# Antibody Fv variants against MhqR

The target is the HTH-type transcriptional regulator MhqR: MSRRLLIENYITLLPMLYRTFFRDFPNCGVTRLQMKLLYYLKVEGGKPMNYYAKKIMVSKPNMSVLAEKMINEGFVKKESLERDRRVSTLKLTEKGEDFLSEEMNKFTNHLLDKLSIFTDEEVERLNEMIEEIKGMFSRVVDNN

The starting Fv, with heavy (HC) and light (LC) chains each numbered sequentially: VH: QITLKESGPTLVKPTQTLTLTCTVSGFSLTSYDVHWIRQPPGKALEWLGVIFVIAFKYYNAAFMSRLTITKDNSKNQVVLTMNNMDPVDTATYYCARLPDGSDDSAYWGQGTLVTVSS VL: DIQMTQSPSSLSASVGDRVTITCKASQDFMASYAWYQQKPGKAPKLLIYDLIFRATGVPDRFSGSGYGTDFTFTISSLQPEDIATYFCQQQYGFLVTFGQGTKLEIK

Structure prediction before any mutation:
């Protein structure tokens, strides 16, 4: 009974969130997969190409195609690993860093604008509920 | 082998409700989303909507007032219901599994032509 | 509502020619892009996914590229079996949108 209600609430919440928060974004200029790569390079730059291929779940050949595109656009640079020159590592360029920072700011500002209809008290309550949900779902992540 | 197959009436009168069934094989509806797409004769593909693994649904805004997608995981079936059919709704209707980040393939049914006329 | 503007609507070319088809999306925010080939009476066949990746079994003459809202599909050397209609597709969040198609014929 309660498990079916949880599923029903989940099914109705996702389209509401999408219509509210994920429409009418400013154009960003990169695909979803390209943005995932830039994010991981920001967080954990300087790793071998194969590391990022696993993180974004892309085959080795396709990772090379993606990396070449991002290098040609000036967002990413490739370096040889000092210990083994056959290993290529990837890092963000200054252009890549600036692009990602700007896009993250645009994303955050868009969400803050959408949330401006809530009072401070409502925002605090939403934070508490979300933290509680995150706490419950951490057991799923830890059991993996 | 992965297959999808559309079945249902091929002729519908104006104002009637269309019901089409997509029967899937070679994969589980508990693991993959299924989309409905239609194509009027000689015209472009029109996306109608999707039903996700967790039974969440999302519809094209142009059709959402008269469109319902449901599924029965145990029967391997996804059902399209479209109310108040009009001759402009004459099209080939497809169900499809579209690629996601972990899948480099698309699988489409053969399609079924639905004619809406008196 | 998102629009996918595909051009040209029809195209004639000779065997061996380089063929280029373009699509423009009215909105782009971390979207995914694909290209399909459709022959008469058949369902669409996936050629390119995630803008630049070839689907399994797709010959090297087919490629995709693009930046932002502008993307292109190229056949580097047209073959007789490439007669078909070609469609671009965008996925923006949950929403899927197709281009109107390009009918390709051989002279």
């Amino acid at each position: 009974m309660s498990r079916r209600l949880l599923i029903e609430n989940y099914i109705t919440l996702l389209p509401m969130l999408y219509r509210t928060f994920f429409r009418d974004f400013p154009n960003c200029g990169v695909t979803r997969l390209q943005m995932k790569l830039l994010y991981y390079l920001k967080v954990e730059g300087g790793k071998p190409m194969n590391y990022y291929a696993k993180k974004i779940m892309v085959s080795k050949p396709n990772m090379s195609v993606l990396a070449e595109k991002m290098i040609n656009e000036g967002f990413v640079k490739k370096e040889s690993l000092e210990r083994d020159r056959r290993v290529s590592t990837l890092k963000l360029t200054e252009k890549g860093e600036d692009f990602l920072s700007e896009e993250m700011n645009k994303f955050t500002n868009h969400l803050l604008d959408k949330l401006s209809i809530f009072t401070d008290e409502e925002v605090e309550r939403l934070n508490e509920m979300i933290e509680e949900i995150k706490g419950m779902f951490s057991r799923v992540v830890d059991n993996n | 082998q992965i297959t999808l197959k559309e079945s249902g009436p091929t002729l519908v009168k104006p104002t009637q409700t269309l019901t089409l069934t997509c029967t899937v094989s070679g994969f589980s509806l508990t693991s993959y989303d299924v989309h409905w797409i239609r194509q009027p004769p000689g015209k472009a593909l029109e996306w109608l909507g999707v039903i996700f693994v967790i039974a969440f649904k999302y519809y094209n805004a142009a059709f959402m007032s008269r469109l319902t997608i449901t599924k029965d995981n145990s029967k391997n079936q996804v059902v399209l219901t479209m109310n108040n059919m009009d001759p402009v709704d004459t099209a080939t209707y497809y169900c499809a599994r579209l690629p996601d980040g972990s899948d480099d393939s698309a699988y489409w049914g053969q399609g079924t032509l639905v004619t809406v006329s008196s | 509502d998102i629009q996918m503007t595909q051009s040209p609507s029809s195209l004639s070319a000779s065997v061996g020619d380089r063929v280029t088809i373009t699509c423009k999306a009215s909105q782009d925010f971390m979207a995914s892009y694909a290209w399909y080939q459709q022959k008469p009476g058949k369902a669409p066949k996936l050629l390119i996914y995630d803008l630049i990746f070839r689907a399994t079994g797709v010959p090297d003459r087919f490629s995709g590229s693009g930046y932002g809202t502008d993307f292109t599909f190229t056949i580097s050397s047209l073959q007789p079996e490439d007669i078909a209609t070609y469609f671009c597709q965008q996925q923006y969040g949950f929403l899927v949108t197709f281009g109107q198609g390009t009918k390709l014929e051989i002279k």

All structures and binding outcomes here are computed predictions, not measurements.

## The CDR3 loops and their neighbours

The binder bearing LC Tyr92 to Met is predicted to engage the target more tightly than the starting design does, and becomes the incumbent. Both residues hydrogen-bond to target Tyr18 through their backbone, so that contact does not explain the gain. Elsewhere, LC Gln27 gains a hydrogen bond to the backbone of target Phe25, while LC Gly68 loses one to target Gly29.

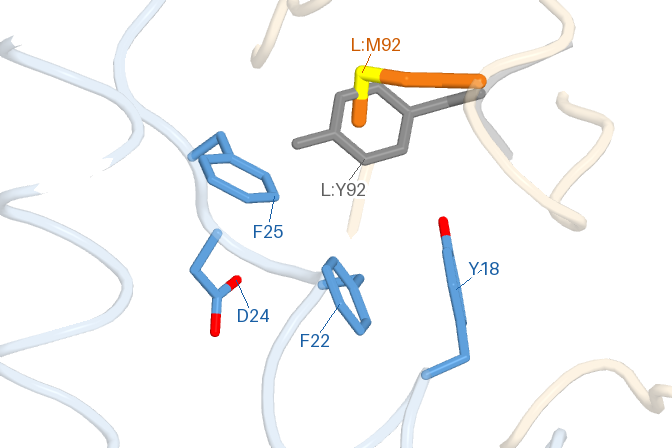
LC Tyr92 to Met, with the old side chain gray, the new one orange, and target Tyr18, Phe22, Asp24 and Phe25 blue. Here and below, any dashes link polar atoms that lie close in one sampled model; some don't hold up in repeat predictions, and the text doesn't count them.

With HC Tyr59 to His, LC Asp28 to Leu and LC Ile52 to Val, the binder is predicted to grip the target far worse. The mutant cannot be placed reliably, leaving only the old contacts as clues. HC Tyr59 merely grazes target Arg19, whereas LC Ile52 rests on target Val65, Leu66 and Lys69, and LC Asp28 hydrogen-bonds along the target loop from Asn27 to Gly29. A leucine side chain cannot form hydrogen bonds, which may contribute.

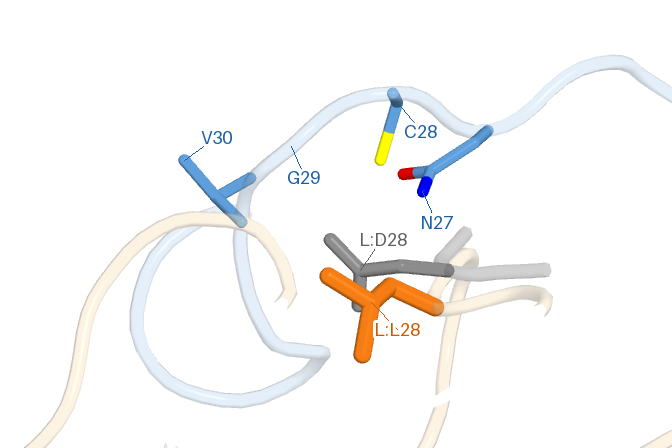
LC Asp28 to Leu beside target Asn27, Cys28, Gly29 and Val30.

Once HC Gly101 to Ser, LC Met92 to Leu and LC Gly93 to Met are made, binding is expected to stay level with the incumbent, which is kept. Both glycines have little contact, whereas HC Ser101 reaches target Leu33 and LC Met93 lies against target Tyr18 and Phe22. Losses may offset this packing, including the hydrogen bond from the LC position 92 backbone to target Tyr18.

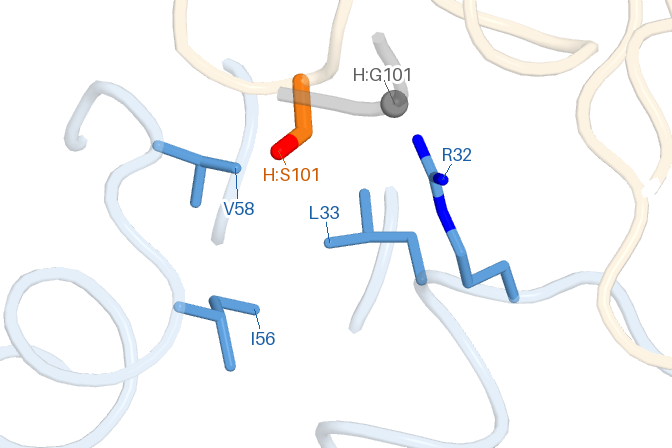
HC Gly101 to Ser near target Arg32, Leu33, Ile56 and Val58.

HC Asp100 to Trp, LC Phe29 to Ile and LC Tyr33 to Asn together give what is predicted to be a far worse binder. No dependable bound structure emerges. In the incumbent, the HC Asp100 backbone hydrogen-bonds to target Arg32, LC Phe29 nestles among target Phe25, Cys28 and Phe107, and LC Tyr33 covers target Thr31. Lost aromatic packing or the bulk of tryptophan could be responsible.

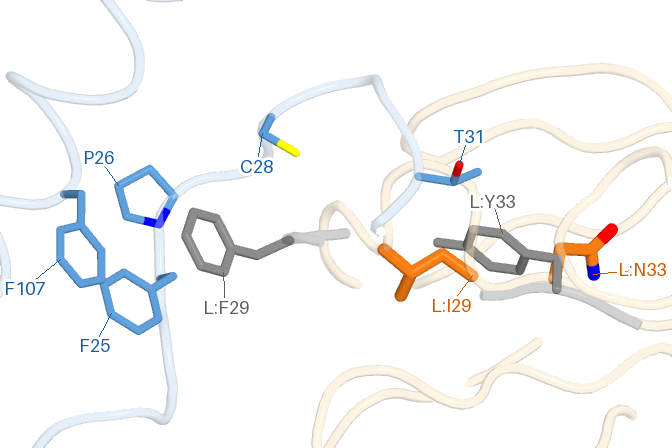
LC Phe29 to Ile and LC Tyr33 to Asn, overlaid on the earlier design's pose, with target Phe25, Pro26, Cys28, Thr31 and Phe107.

The mutant combining HC Phe56 to Tyr, LC Ile52 to Gln and LC Leu95 to Trp shows sharply reduced predicted binding. Its position on the target is also uncertain. The substitutions add polarity where HC Phe56 meets target Ile11, Leu14 and Pro15, and where LC Ile52 meets target Val65 and Leu66. They also put a large ring where LC Leu95 only brushes target Tyr18. Any of these might disturb the fit.

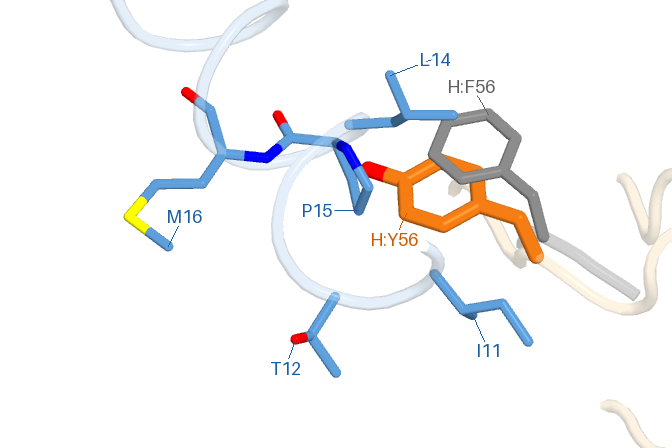
HC Phe56 to Tyr, overlaid on the earlier design's pose, near target Ile11, Leu14 and Pro15.

Combining HC Gly101 to Ser, LC Gly93 to Met and LC Leu95 to Glu is expected to leave the Fv binding more tightly, and all three are carried forward. HC Ser101 again meets target Leu33, and LC Met93 meets target Tyr18. Where leucine made scant contact, LC Glu95 hydrogen-bonds to target Tyr18 and forms a salt bridge with target Arg23. The first two substitutions also appear in the earlier neutral mutant, which suggests that the carboxylate matters, although the two mutants differ at LC position 92 as well.

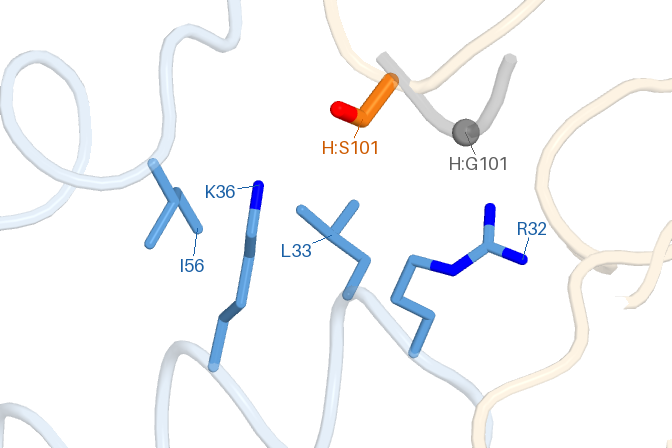
HC Gly101 to Ser with target Arg32, Leu33, Lys36 and Ile56.

## The light-chain face and CDR-H2

The binder bearing LC Gln27 to Arg and LC Met92 to Leu is predicted to engage the target more tightly than the incumbent does, and replaces it. LC Gln27 only skims the target loop, while arginine settles against target Asp24. Their opposite charges may help, though no salt bridge is modelled. LC Leu92 keeps the backbone hydrogen bond to target Arg32 that methionine makes in the preceding design, and LC Ser26 gains one to target Asn27.

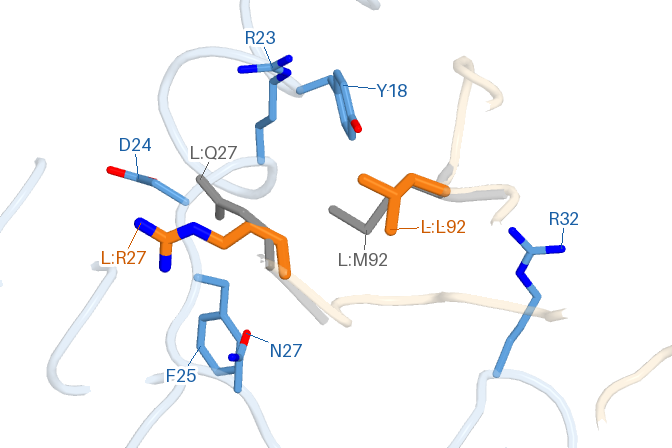
LC Gln27 to Arg and LC Met92 to Leu among target Tyr18, Arg23, Asp24, Phe25, Asn27 and Arg32.

With LC Phe53 to Leu and LC Glu95 to Gln, the modelled grip on the target is far worse. The phenyl ring spans target Leu33, Val58, Asn62, Val65 and Leu66, but leucine reaches only Asn62 and Val65. Neutral LC Gln95 loses both the salt bridge to target Arg23 and the hydrogen bond to target Tyr18. LC Asp1 and Ile2 also let go of that arginine, so two separate patches lose contacts together.

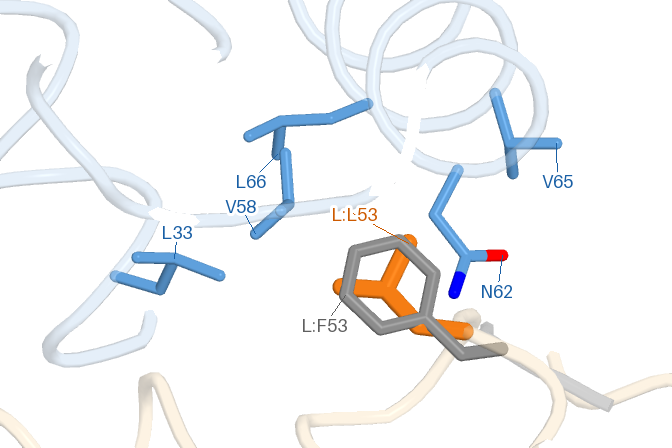
LC Phe53 to Leu against target Leu33, Val58, Asn62, Val65 and Leu66.

Once LC Ser32 to Gly is introduced, binding is expected to remain about level, and the incumbent stays. Either residue has only marginal contact with target Arg32, suggesting that the serine side chain contributes little. The backbone hydrogen bond from LC Leu92 to that arginine disappears without evident cost.

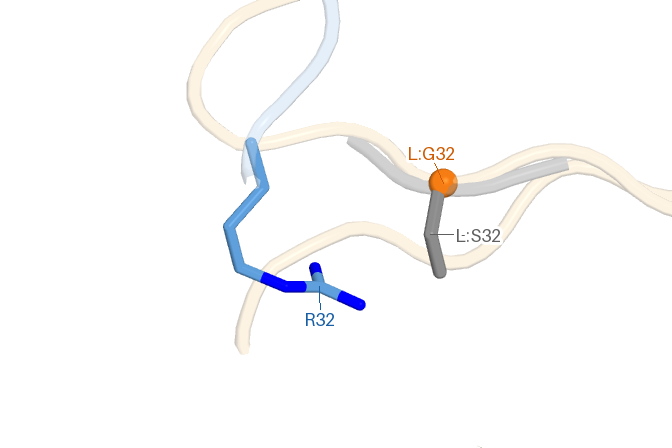
LC Ser32 to Gly next to target Arg32.

HC Phe56 to Ile, LC Tyr33 to Asn and LC Asp50 to Ala amount to a predicted neutral change and are not kept. HC Ile56 retains target Ile11 and Pro15 and adds Leu14, so an aliphatic side chain seems adequate on this helix. LC Asn33 gives up target Thr31, and LC Ala50 scarcely reaches target Leu33. These contacts may be dispensable, or new packing elsewhere, such as LC Phe94 on target Pro15, may compensate.

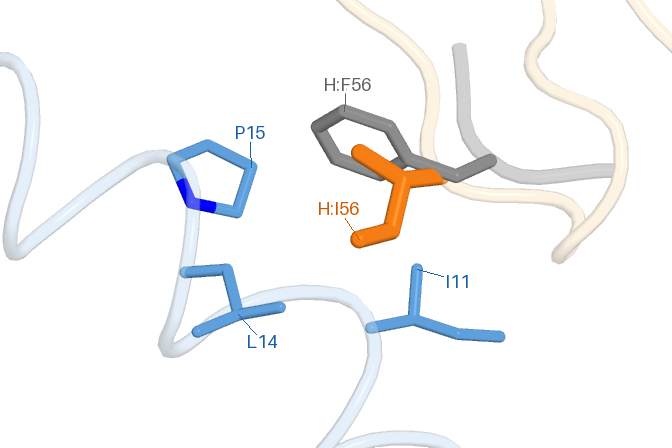
HC Phe56 to Ile beside target Ile11, Leu14 and Pro15.

The mutant with LC Tyr49 to Phe, LC Ile52 to Arg and LC Leu92 to Tyr shows reduced predicted binding. Removing the LC Tyr49 hydroxyl removes a hydrogen bond to target Asn62. LC Arg52 loses target Leu66 and brings a positive charge close to target Lys69. These costs appear to outweigh the contacts of LC Tyr92, which lies against target Tyr18 and Arg23 and hydrogen-bonds to the target backbone at Phe22 and Arg23.

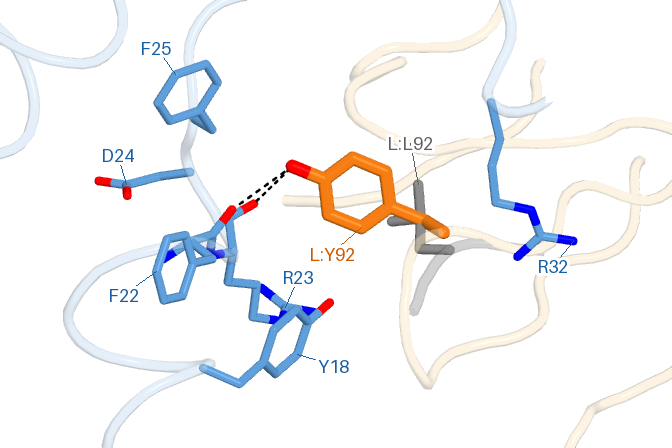
LC Leu92 to Tyr with target Tyr18, Phe22, Arg23, Asp24, Phe25 and Arg32.

## CDR-L1 and the target loop around Asn27

Pairing LC Arg27 to Trp with LC Asp28 to Thr is expected to leave the Fv binding far less tightly. Tryptophan spreads from target Asp24 onto Phe25 and Pro26, but offers the aspartate no positive charge. LC Thr28 keeps a hydrogen bond to the backbone of target Cys28 and loses those to target Asn27 and Gly29. Broader packing seems a poor exchange for these polar interactions.

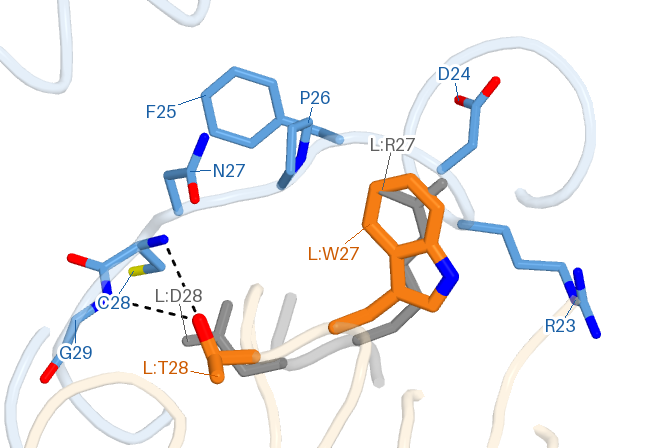
LC Arg27 to Trp and LC Asp28 to Thr along target residues Arg23 through Gly29.

The binder bearing LC Asp28 to Ser and LC Glu95 to Gln is predicted to engage the target less tightly than the incumbent does. LC Ser28 bonds to target Asn27 and Cys28 through its backbone alone, without aspartate's side-chain hydrogen bonds. LC Gln95 holds neither target Tyr18 nor Arg23. New bonds from LC Arg27 to the target backbone apparently do not make up for the two missing carboxylates, whose separate effects are unresolved.

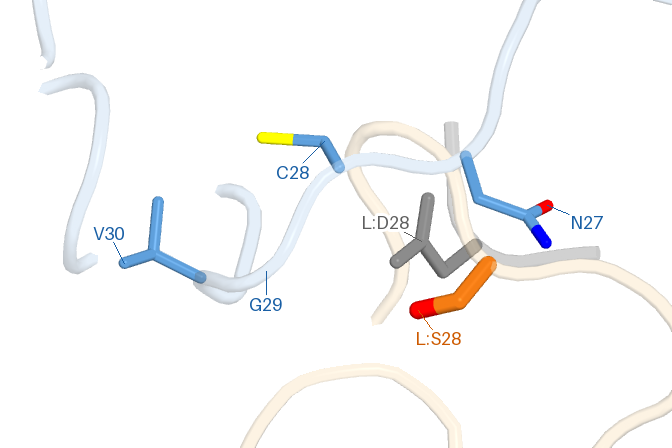
LC Asp28 to Ser beside target Asn27, Cys28, Gly29 and Val30.

## CDR-L2 and CDR-H3 around target Leu33

With LC Phe53 to Leu alone, the binder is predicted to grip the target worse. Leucine again keeps target Asn62 and Val65 while losing Leu33, Val58 and Leu66. Here the substitution is isolated, and the likely lesson is that this patch needs the ring's reach as well as its hydrophobicity. The drop is smaller than when LC Glu95 to Gln accompanies it, supporting a separate contribution from the glutamate.

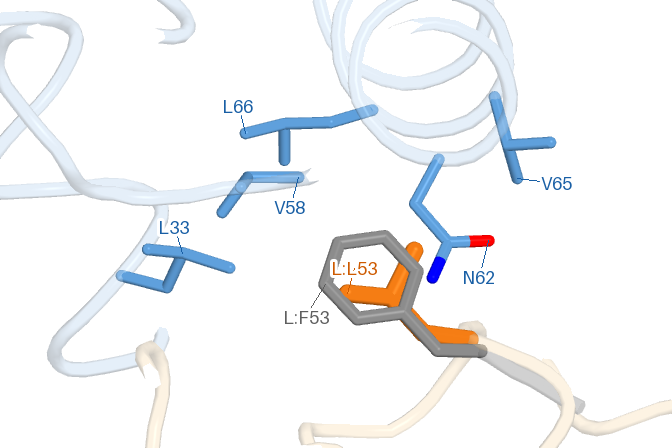
LC Phe53 to Leu facing target Leu33, Val58, Asn62, Val65 and Leu66.

Once HC Ser101 to Ala and LC Leu51 to Asp are made, binding is expected to decrease relative to the incumbent. HC Ala101 no longer rests on target Leu33. LC Asp51 stays against target Thr31 and adds a hydrogen bond, but stripping water from its charge may cost more than the bond returns. Nearby, LC Asp50 trades packing on target Leu33 for a salt bridge with target Arg32, which loses hydrogen bonds to the backbones of LC Met30 and Leu92.

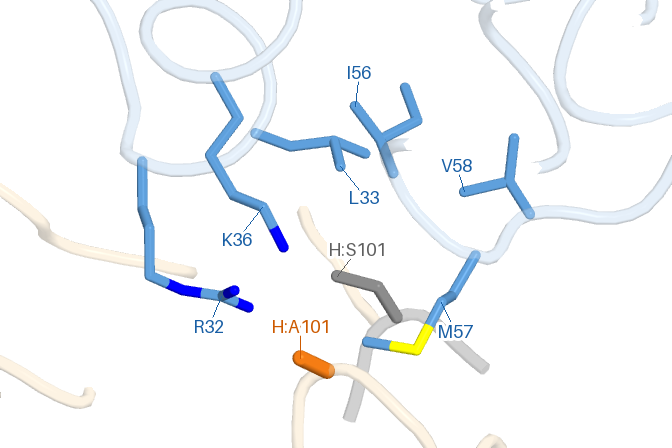
HC Ser101 to Ala near target Arg32, Leu33, Lys36 and Met57.

## The whole interface

The best design carries HC Gly101 to Ser together with LC Gln27 to Arg, Tyr92 to Leu, Gly93 to Met and Leu95 to Glu. It is predicted to bind far better than the start, with a confidently modelled interface.

Its sequence is: VH: QITLKESGPTLVKPTQTLTLTCTVSGFSLTSYDVHWIRQPPGKALEWLGVIFVIAFKYYNAAFMSRLTITKDNSKNQVVLTMNNMDPVDTATYYCARLPDSSDDSAYWGQGTLVTVSS VL: DIQMTQSPSSLSASVGDRVTITCKASRDFMASYAWYQQKPGKAPKLLIYDLIFRATGVPDRFSGSGYGTDFTFTISSLQPEDIATYFCQQQLMFEVTFGQGTKLEIK

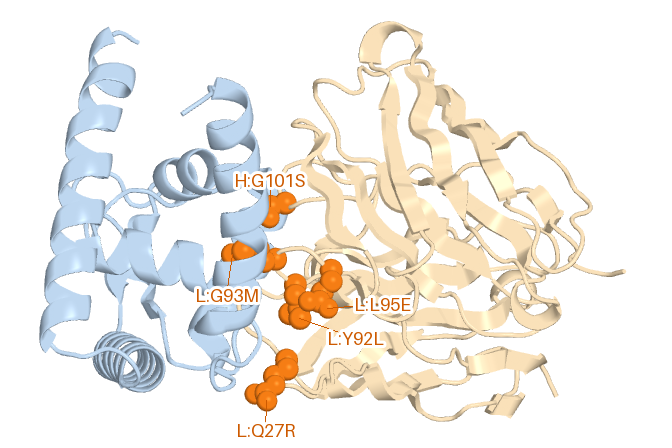
The whole final complex, with the target pale blue, the binder pale orange and side chains that differ from the start as orange spheres.

The predictions favor an interface carried mainly by the light chain. Its polar side is best served by glutamate at LC 95 for target Tyr18 and Arg23, aspartate at LC 28 for the target backbone at Cys28 and Gly29, and probably arginine at LC 27 beside target Asp24.

For packing, the clearest preference is phenylalanine at LC 53, spanning target Leu33, Val58 and Leu66. Evidence from combined substitutions also favors hydrophobic residues at LC 51 and 52, phenylalanine at LC 29, tyrosine at LC 49, methionine at LC 93 and serine at HC 101. HC 56 appears to accept phenylalanine or isoleucine, and LC 92 fares better with methionine or leucine than with tyrosine.

The predictions argue against shrinking LC Phe53, removing the carboxylates at LC 28 and 95, or placing charge at LC 51 or 52, even when the mutant gains contacts elsewhere.